Designing a nanobody against a LuxR-type helix-turn-helix protein

The binder covers two neighbouring patches on an HTH luxR-type domain-containing protein from Enterobacteriaceae: an extended stretch at the N-terminus and a helical face further along the chain. Its CDR3 loop lies along the first, while CDR1 and CDR2 meet the second. Every structure and binding outcome here is computed, not measured.

Target: MTKAYNLNVLRNLFPELTKMQIEVSALYSLGCTYEVIADIHHISPNTVRSHLRESTKALNVDGHESLRAVFLLRTHIHILEKVTK

Starting nanobody: QVQLVESGGGLVQAGGSLRLSCAASGSLPNVVLMGWYRQAPGKQRELVAAITPRGKAMYADSVKGRFTISRDNAKNTVYLQMNSLKPGDTAVYYCNLLLIRGDILYDYWGQGTQVTVSS

Computed backbone of the complex, before any changes:
Amino acid sequence: MTKAYNLNVLRNLFPELTKMQIEVSALYSLGCTYEVIADIHHISPNTVRSHLRESTKALNVDGHESLRAVFLLRTHIHILEKVTK
Amino acid sequence: QVQLVESGGGLVQAGGSLRLSCAASGSLPNVVLMGWYRQAPGKQRELVAAITPRGKAMYADSVKGRFTISRDNAKNTVYLQMNSLKPGDTAVYYCNLLLIRGDILYDYWGQGTQVTVSS
């Protein structure tokens, strides 16, 4: 099954986050490691960890697993709203 | 359009080895990640291994040290070398490719190849 995602929609769903924070959080939520995310964006793994930490602060959640949960929840609610409208 | 064709699955005794291949065809700009997921009956699909275009790899904890992912950029092909196979590795293995074209992230999947590990 092929899926396509509009990255501008993610910026609207997460106004608390910067573009880089959204991209890093999306890859993290898909299960990518810090090192893989770092390689994709040409940054250090420490920088990836900092982006994730700042994202948890901006979303007012505790820890990276809560960040993943919020990220997945908002994207699923958006899909449901689109289908019902 | 991108198509993914998996091969190399089959039946093998515990302790044995298999090598899976996934050939990607079509327009492949800005590939972000290629990899393998697996799904056993009654379970959710899980990541097994993935590799970036520059060669950085990641693995599920359950396969570290036993499985190796590699890629041949000239052929747009990724390989999964599976050693020391266990009955718990029995699943359908799916190739996955993520790419970006413009502002759209595409998530492509192959049809899957069965791996069965007998005790």

Numbering is sequential along each chain, with no antibody scheme. Substituted residues are always the binder's, and each trial modifies the parent, the best design so far.

Q: Leu33 grazes target Cys32 and Val36, Thr52 hydrogen-bonds to target Asp39, and Asp107 pairs backbones with target Lys3. True or false: Leu33 to Tyr, Thr52 to Asp and Asp107 to Ser strengthen binding.

A: False; predicted binding gets weaker, with no reliable pose. Asp52 may be repelled by target Asp39, though the other substitutions could contribute. The parent stays.

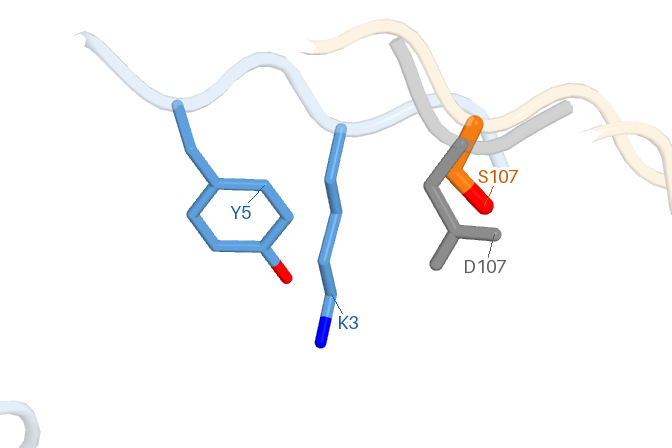
Asp107 to Ser, overlaid on the parent's pose near target Lys3 and Tyr5, with the old side chain gray, the new one orange and target residues blue. Only one of the repeated predictions is pictured each time, with dashes for its possible hydrogen bonds; the discussion ignores those that don't recur across predictions.

Q: Leu98 has no lasting contact, Tyr106 rests on target Ala4, and Asp107 on target Lys3. What are Leu98 to Gln, Tyr106 to Val and Asp107 to Tyr likely to do to binding?

A: Likely diminish it. No dependable pose emerges to explain why, and all are dropped.

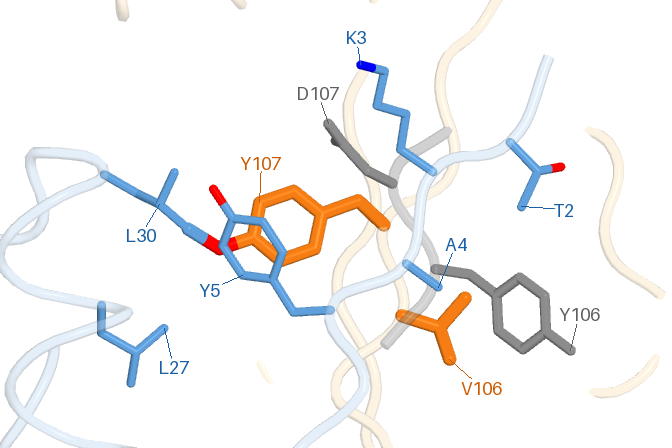
Asp107 to Tyr and Tyr106 to Val near target Thr2, Lys3, Ala4 and Tyr5.

Q: Leu105 lies against target Tyr5 and hydrogen-bonds to its backbone. How should I understand the effect of Leu105 to Tyr on recognition?

A: Predicted recognition improves. Tyr105 keeps those contacts and also reaches target Leu7, so the larger ring probably covers more nonpolar surface. This becomes the parent.

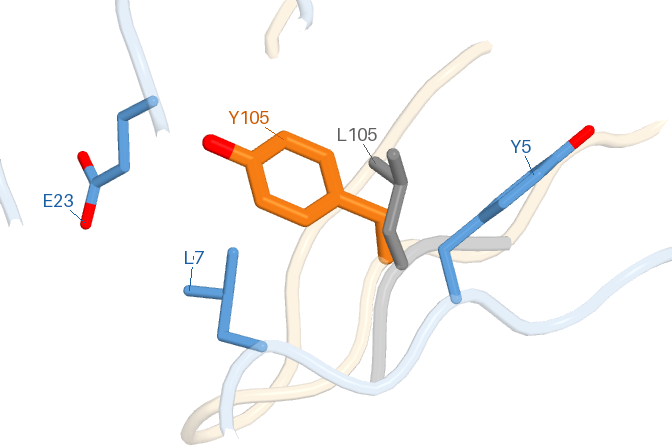
Leu105 to Tyr beside target Tyr5, Leu7 and Glu23.

Q: Arg54 forms a salt bridge with target Asp39, Ile100 brushes target Leu7, and Tyr105 covers target Tyr5 and Leu7. Would Arg54 to Asn, Ile100 to Val and Tyr105 to Ile compromise the binder's hold?

A: Yes, likely severely, and the pose becomes uncertain. Removing both the positive charge and the ring plausibly weakens both patches. None is kept.

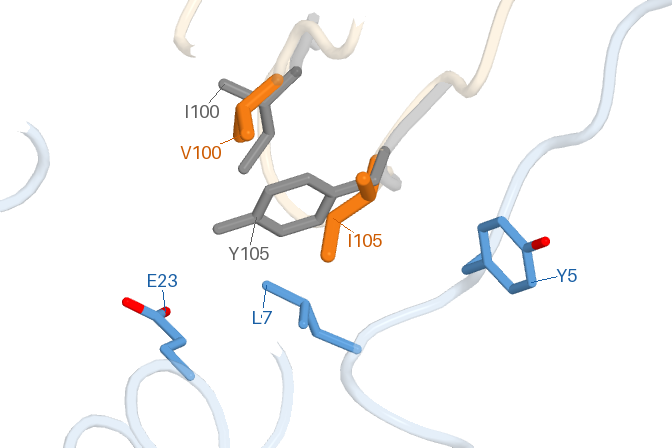
Tyr105 to Ile and Ile100 to Val near target Tyr5, Leu7 and Glu23.

Q: Met58 sits on target Cys32, Thr33 and Val36, while Asp107 pairs with target Lys3. How do Met58 to Gln and Asp107 to Gln alter recognition?

A: Modelled recognition improves, and both carry forward. Gln107 retains the backbone pairing. Gln58 packs as methionine did, but its amide adds hydrogen bonds to the backbone of target Gly31 and Thr33, a plausible but unisolated source of the gain.

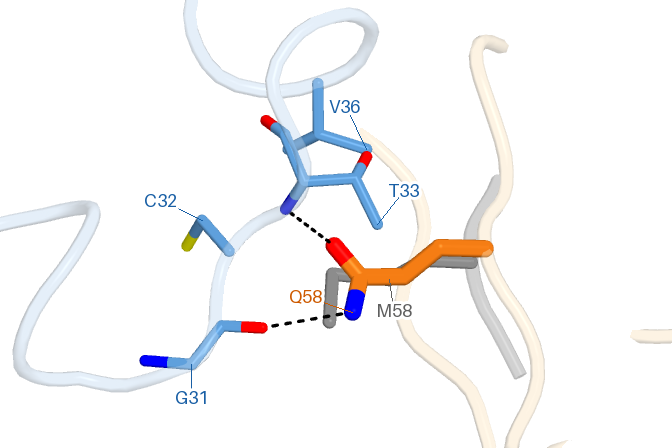
Met58 to Gln against target Gly31, Cys32, Thr33 and Val36.

Q: Leu33 only skims target Cys32 and Val36. Is Leu33 to Val a gain-of-affinity substitution?

A: No, it reduces predicted affinity, so the parent stands. Val33 makes no consistent contact and may be too short in this setting, although binder Thr52 and Asp103 gain some packing.

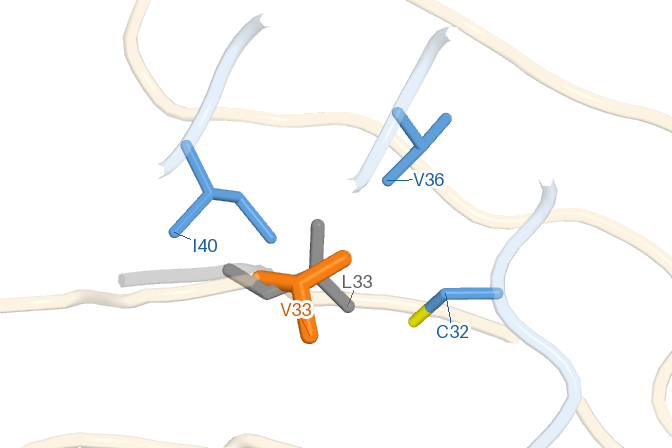
Leu33 to Val near target Cys32, Val36 and Ile40.

Q: Thr52 hydrogen-bonds to target Asp39, and Tyr106 leans on target Ala4. True or false: Thr52 to Asp plus Tyr106 to Lys strengthens binding.

A: False; predicted binding gets much weaker, without a credible pose. An acid beside target Asp39 is again suspect, but the lost ring could matter too. Both are discarded.

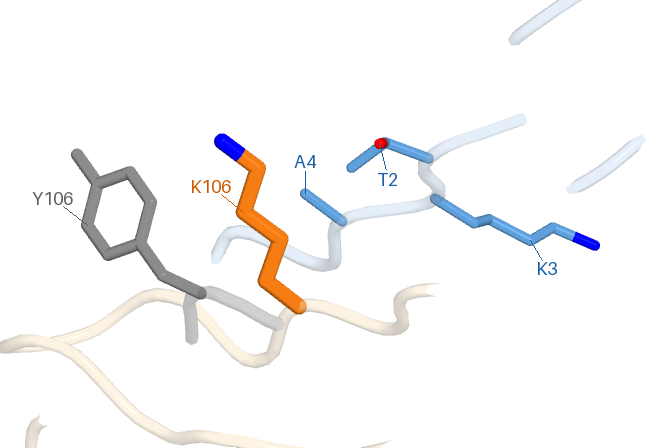
Tyr106 to Lys near target Thr2, Lys3 and Ala4.

Q: Val32 touches target Ile40. What's Val32 to Leu likely to do to binding?

A: Likely next to nothing. Leu32 meets the same isoleucine, suggesting that either aliphatic side chain serves. The parent keeps valine.

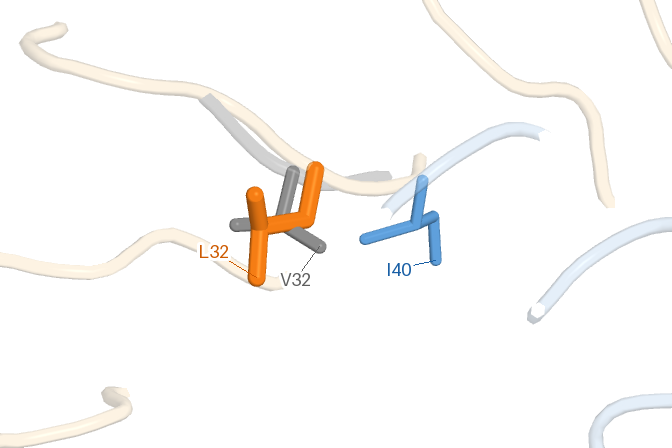
Val32 to Leu beside target Ile40.

Q: Thr52 rests against target Asp39 and hydrogen-bonds to it. Could you help me understand the effect of Thr52 to Asn on recognition?

A: Predicted recognition suffers badly, and no trustworthy pose remains. Asparagine is neutral, so charge alone cannot explain the trouble here; it and aspartate may both be too large for the space. Threonine stays.

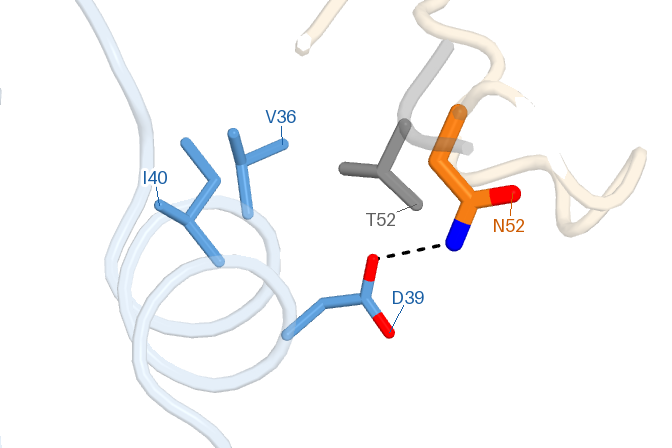
Thr52 to Asn near target Val36, Asp39 and Ile40.

Q: Val32 contacts target Ile40, Asp103 meets target Leu7 and Asn8, and Ile104 lies on target Asn6. Would Val32 to Leu, Asp103 to His and Ile104 to Ser compromise the hold?

A: Unlikely; the hold would probably tighten, and all enter the parent. Leu32 and His103 keep the old contacts, while Ser104 only grazes target Tyr5 and Asn6. Binder Gln107 shifts its backbone pairing from target Lys3 to Thr2, and binder Leu98 reaches target Leu30. Since Leu32 alone changed little, a resettled CDR3 is the likelier explanation.

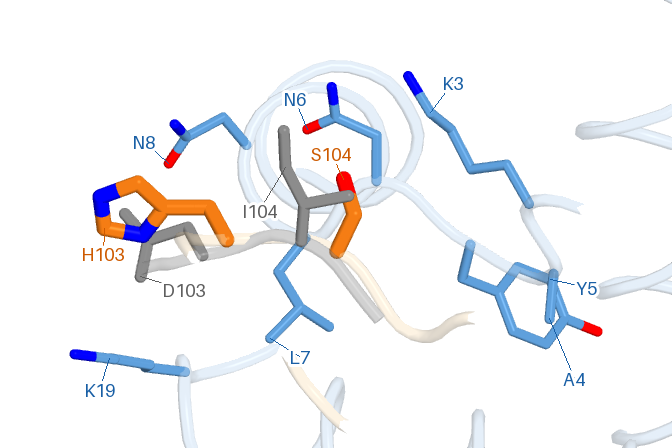
Asp103 to His and Ile104 to Ser along target Tyr5, Asn6, Leu7 and Asn8.

Q: Lys56 lies across target Glu35, Val36 and Asp39, and Gln58 bonds to the backbone of target Gly31 and Thr33. How do Lys56 to Arg and Gln58 to Tyr alter recognition?

A: Computed recognition worsens sharply, and neither is kept. Arg56 hardly reaches target Asp39, while Tyr58 trades the glutamine's bonds for one to the backbone of target Glu35. The bulkier pair probably fits this face poorly.

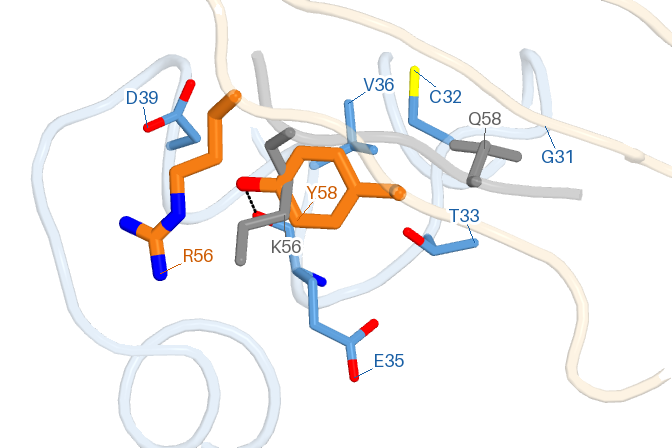
Gln58 to Tyr and Lys56 to Arg near target Gly31, Thr33, Glu35, Val36 and Asp39.

Q: Leu33 now presses on target Val36, and Tyr108 on target Met1. Is Leu33 to Val with Tyr108 to Gln a gain-of-affinity combination?

A: Yes, predicted affinity improves, giving a new parent. Val33 contacts target Ile40. Gln108 adds a hydrogen bond to the backbone of target Met1, and binder Leu99 and Arg101 close around that methionine. Val33 alone hurt earlier, so Gln108 or the changed surroundings may make the difference.

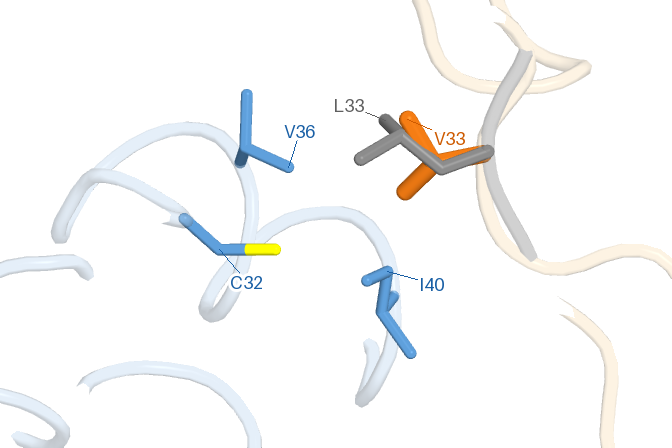
Leu33 to Val with target Cys32, Val36 and Ile40.

Q: Gln58 bonds to target Gly31 and Thr33, Ser104 now touches target Lys3, and Gln107 pairs with target Thr2. True or false: Gln58 to Met, Ser104 to Ile and Gln107 to Asp strengthen binding.

A: False; predicted binding gets far weaker, with no convincing pose. These starting residues apparently no longer suit the design, perhaps partly because methionine cannot make the amide's hydrogen bonds. The parent stays.

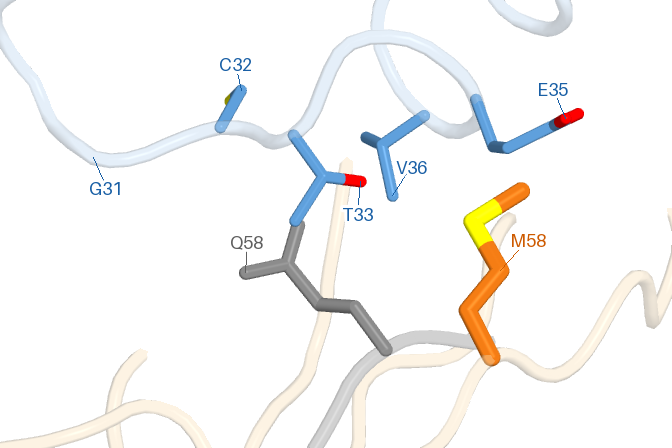
Gln58 to Met near target Gly31, Cys32, Thr33 and Val36.

Q: Tyr105 now spans target Tyr5, Leu7, Ala26 and Leu27, and Tyr106 covers target Met1, Thr2 and Lys3. What are Tyr105 to Gly and Tyr106 to Glu likely to do to binding?

A: Likely diminish it greatly. Gly105 retains only a backbone bond to target Tyr5, and Glu106 merely skims the strand. Backbone pairing seems insufficient without the rings' packing, and both substitutions are dropped.

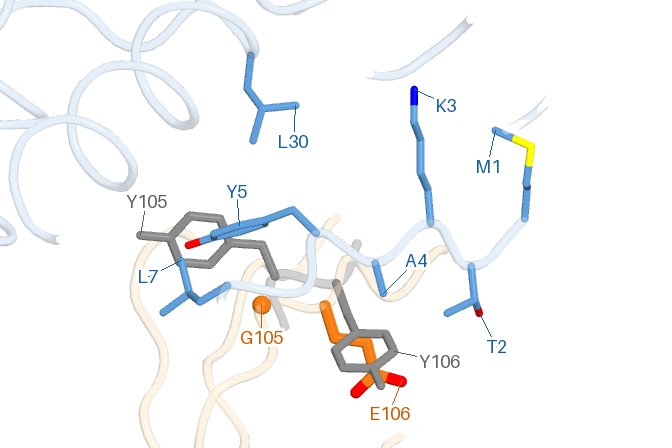
Tyr105 to Gly and Tyr106 to Glu along target Met1 through Tyr5 and Leu7.

Q: Leu99 and Tyr106 both touch target Met1, while Tyr105 reaches from target Tyr5 to Leu27. I wonder how Leu99 to Met, Tyr105 to Phe and Tyr106 to His affect recognition.

A: Predicted recognition suffers greatly, so none is kept. Phe105 preserves the ring's packing, but Met99 loses contact and His106 touches only target Ala4. A looser grip on the target's N-terminus is a reasonable explanation, though the missing hydroxyl at 105 may count too.

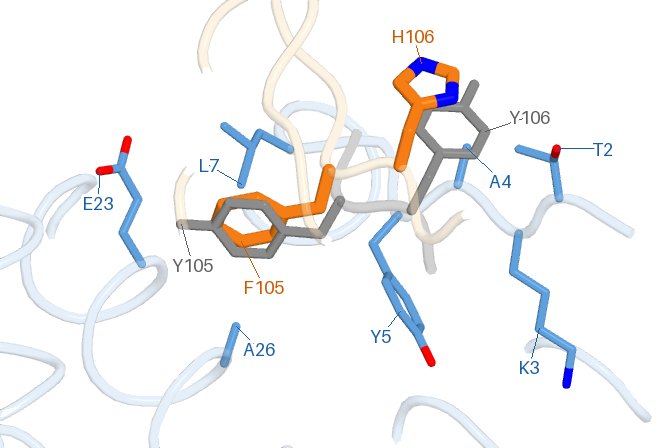
Tyr105 to Phe and Tyr106 to His near target Ala4, Tyr5, Leu7, Glu23 and Ala26.

Q: Thr52 sits on target Val36 and bonds to Asp39, Ile100 brushes target Leu7, and Gly102 has no stable contact. Would Thr52 to Ala, Ile100 to Leu and Gly102 to Asp compromise the hold?

A: Unlikely; the hold would probably tighten, and all are kept. Leu100 and Asp102 add no contacts. Ala52 gives up the hydrogen bond but keeps the packing, while the backbones of binder Arg54 and Gly55 now bond to target Asp39. A smaller residue may let CDR2 settle closer, although alanine is never tested alone.

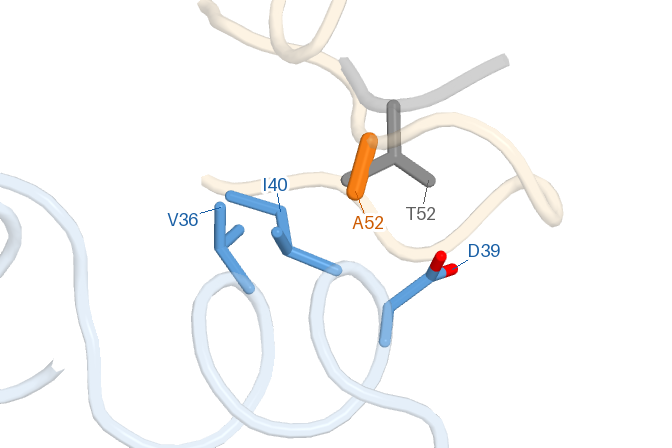
Thr52 to Ala beside target Val36, Asp39 and Ile40.

That design is the best overall, with a confidently modelled interface and far better predicted binding than the start.

Final nanobody: QVQLVESGGGLVQAGGSLRLSCAASGSLPNVLVMGWYRQAPGKQRELVAAIAPRGKAQYADSVKGRFTISRDNAKNTVYLQMNSLKPGDTAVYYCNLLLLRDHSYYQQWGQGTQVTVSS

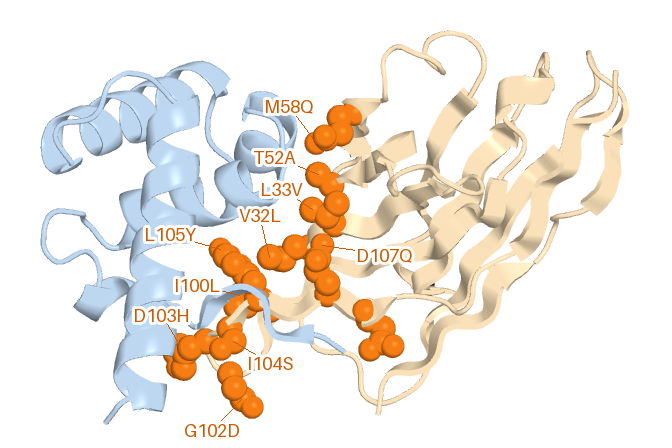
The final complex, with the target pale blue, the binder pale orange and side chains that differ from the start as orange spheres.

Along the target's N-terminal strand, the predictions favor backbone pairing from binder positions 103, 105 and 107, backed by large side chains. Tyr105 covers target Tyr5, Leu7, Ala26 and Leu27, while Leu99, Arg101, Tyr106 and Gln108 surround target Met1. Every variant replacing either tyrosine fares worse, though always alongside other substitutions.

On the helical face, they favor a small residue at binder position 52, positive Arg54 and Lys56 near target Asp39 and Glu35, and Gln58 bonding to the target's backbone. Aliphatic residues at binder positions 32 and 33 suit target Ile40. The choices to avoid are Asn or Asp at 52 and the bulkier pairing of Arg56 with Tyr58.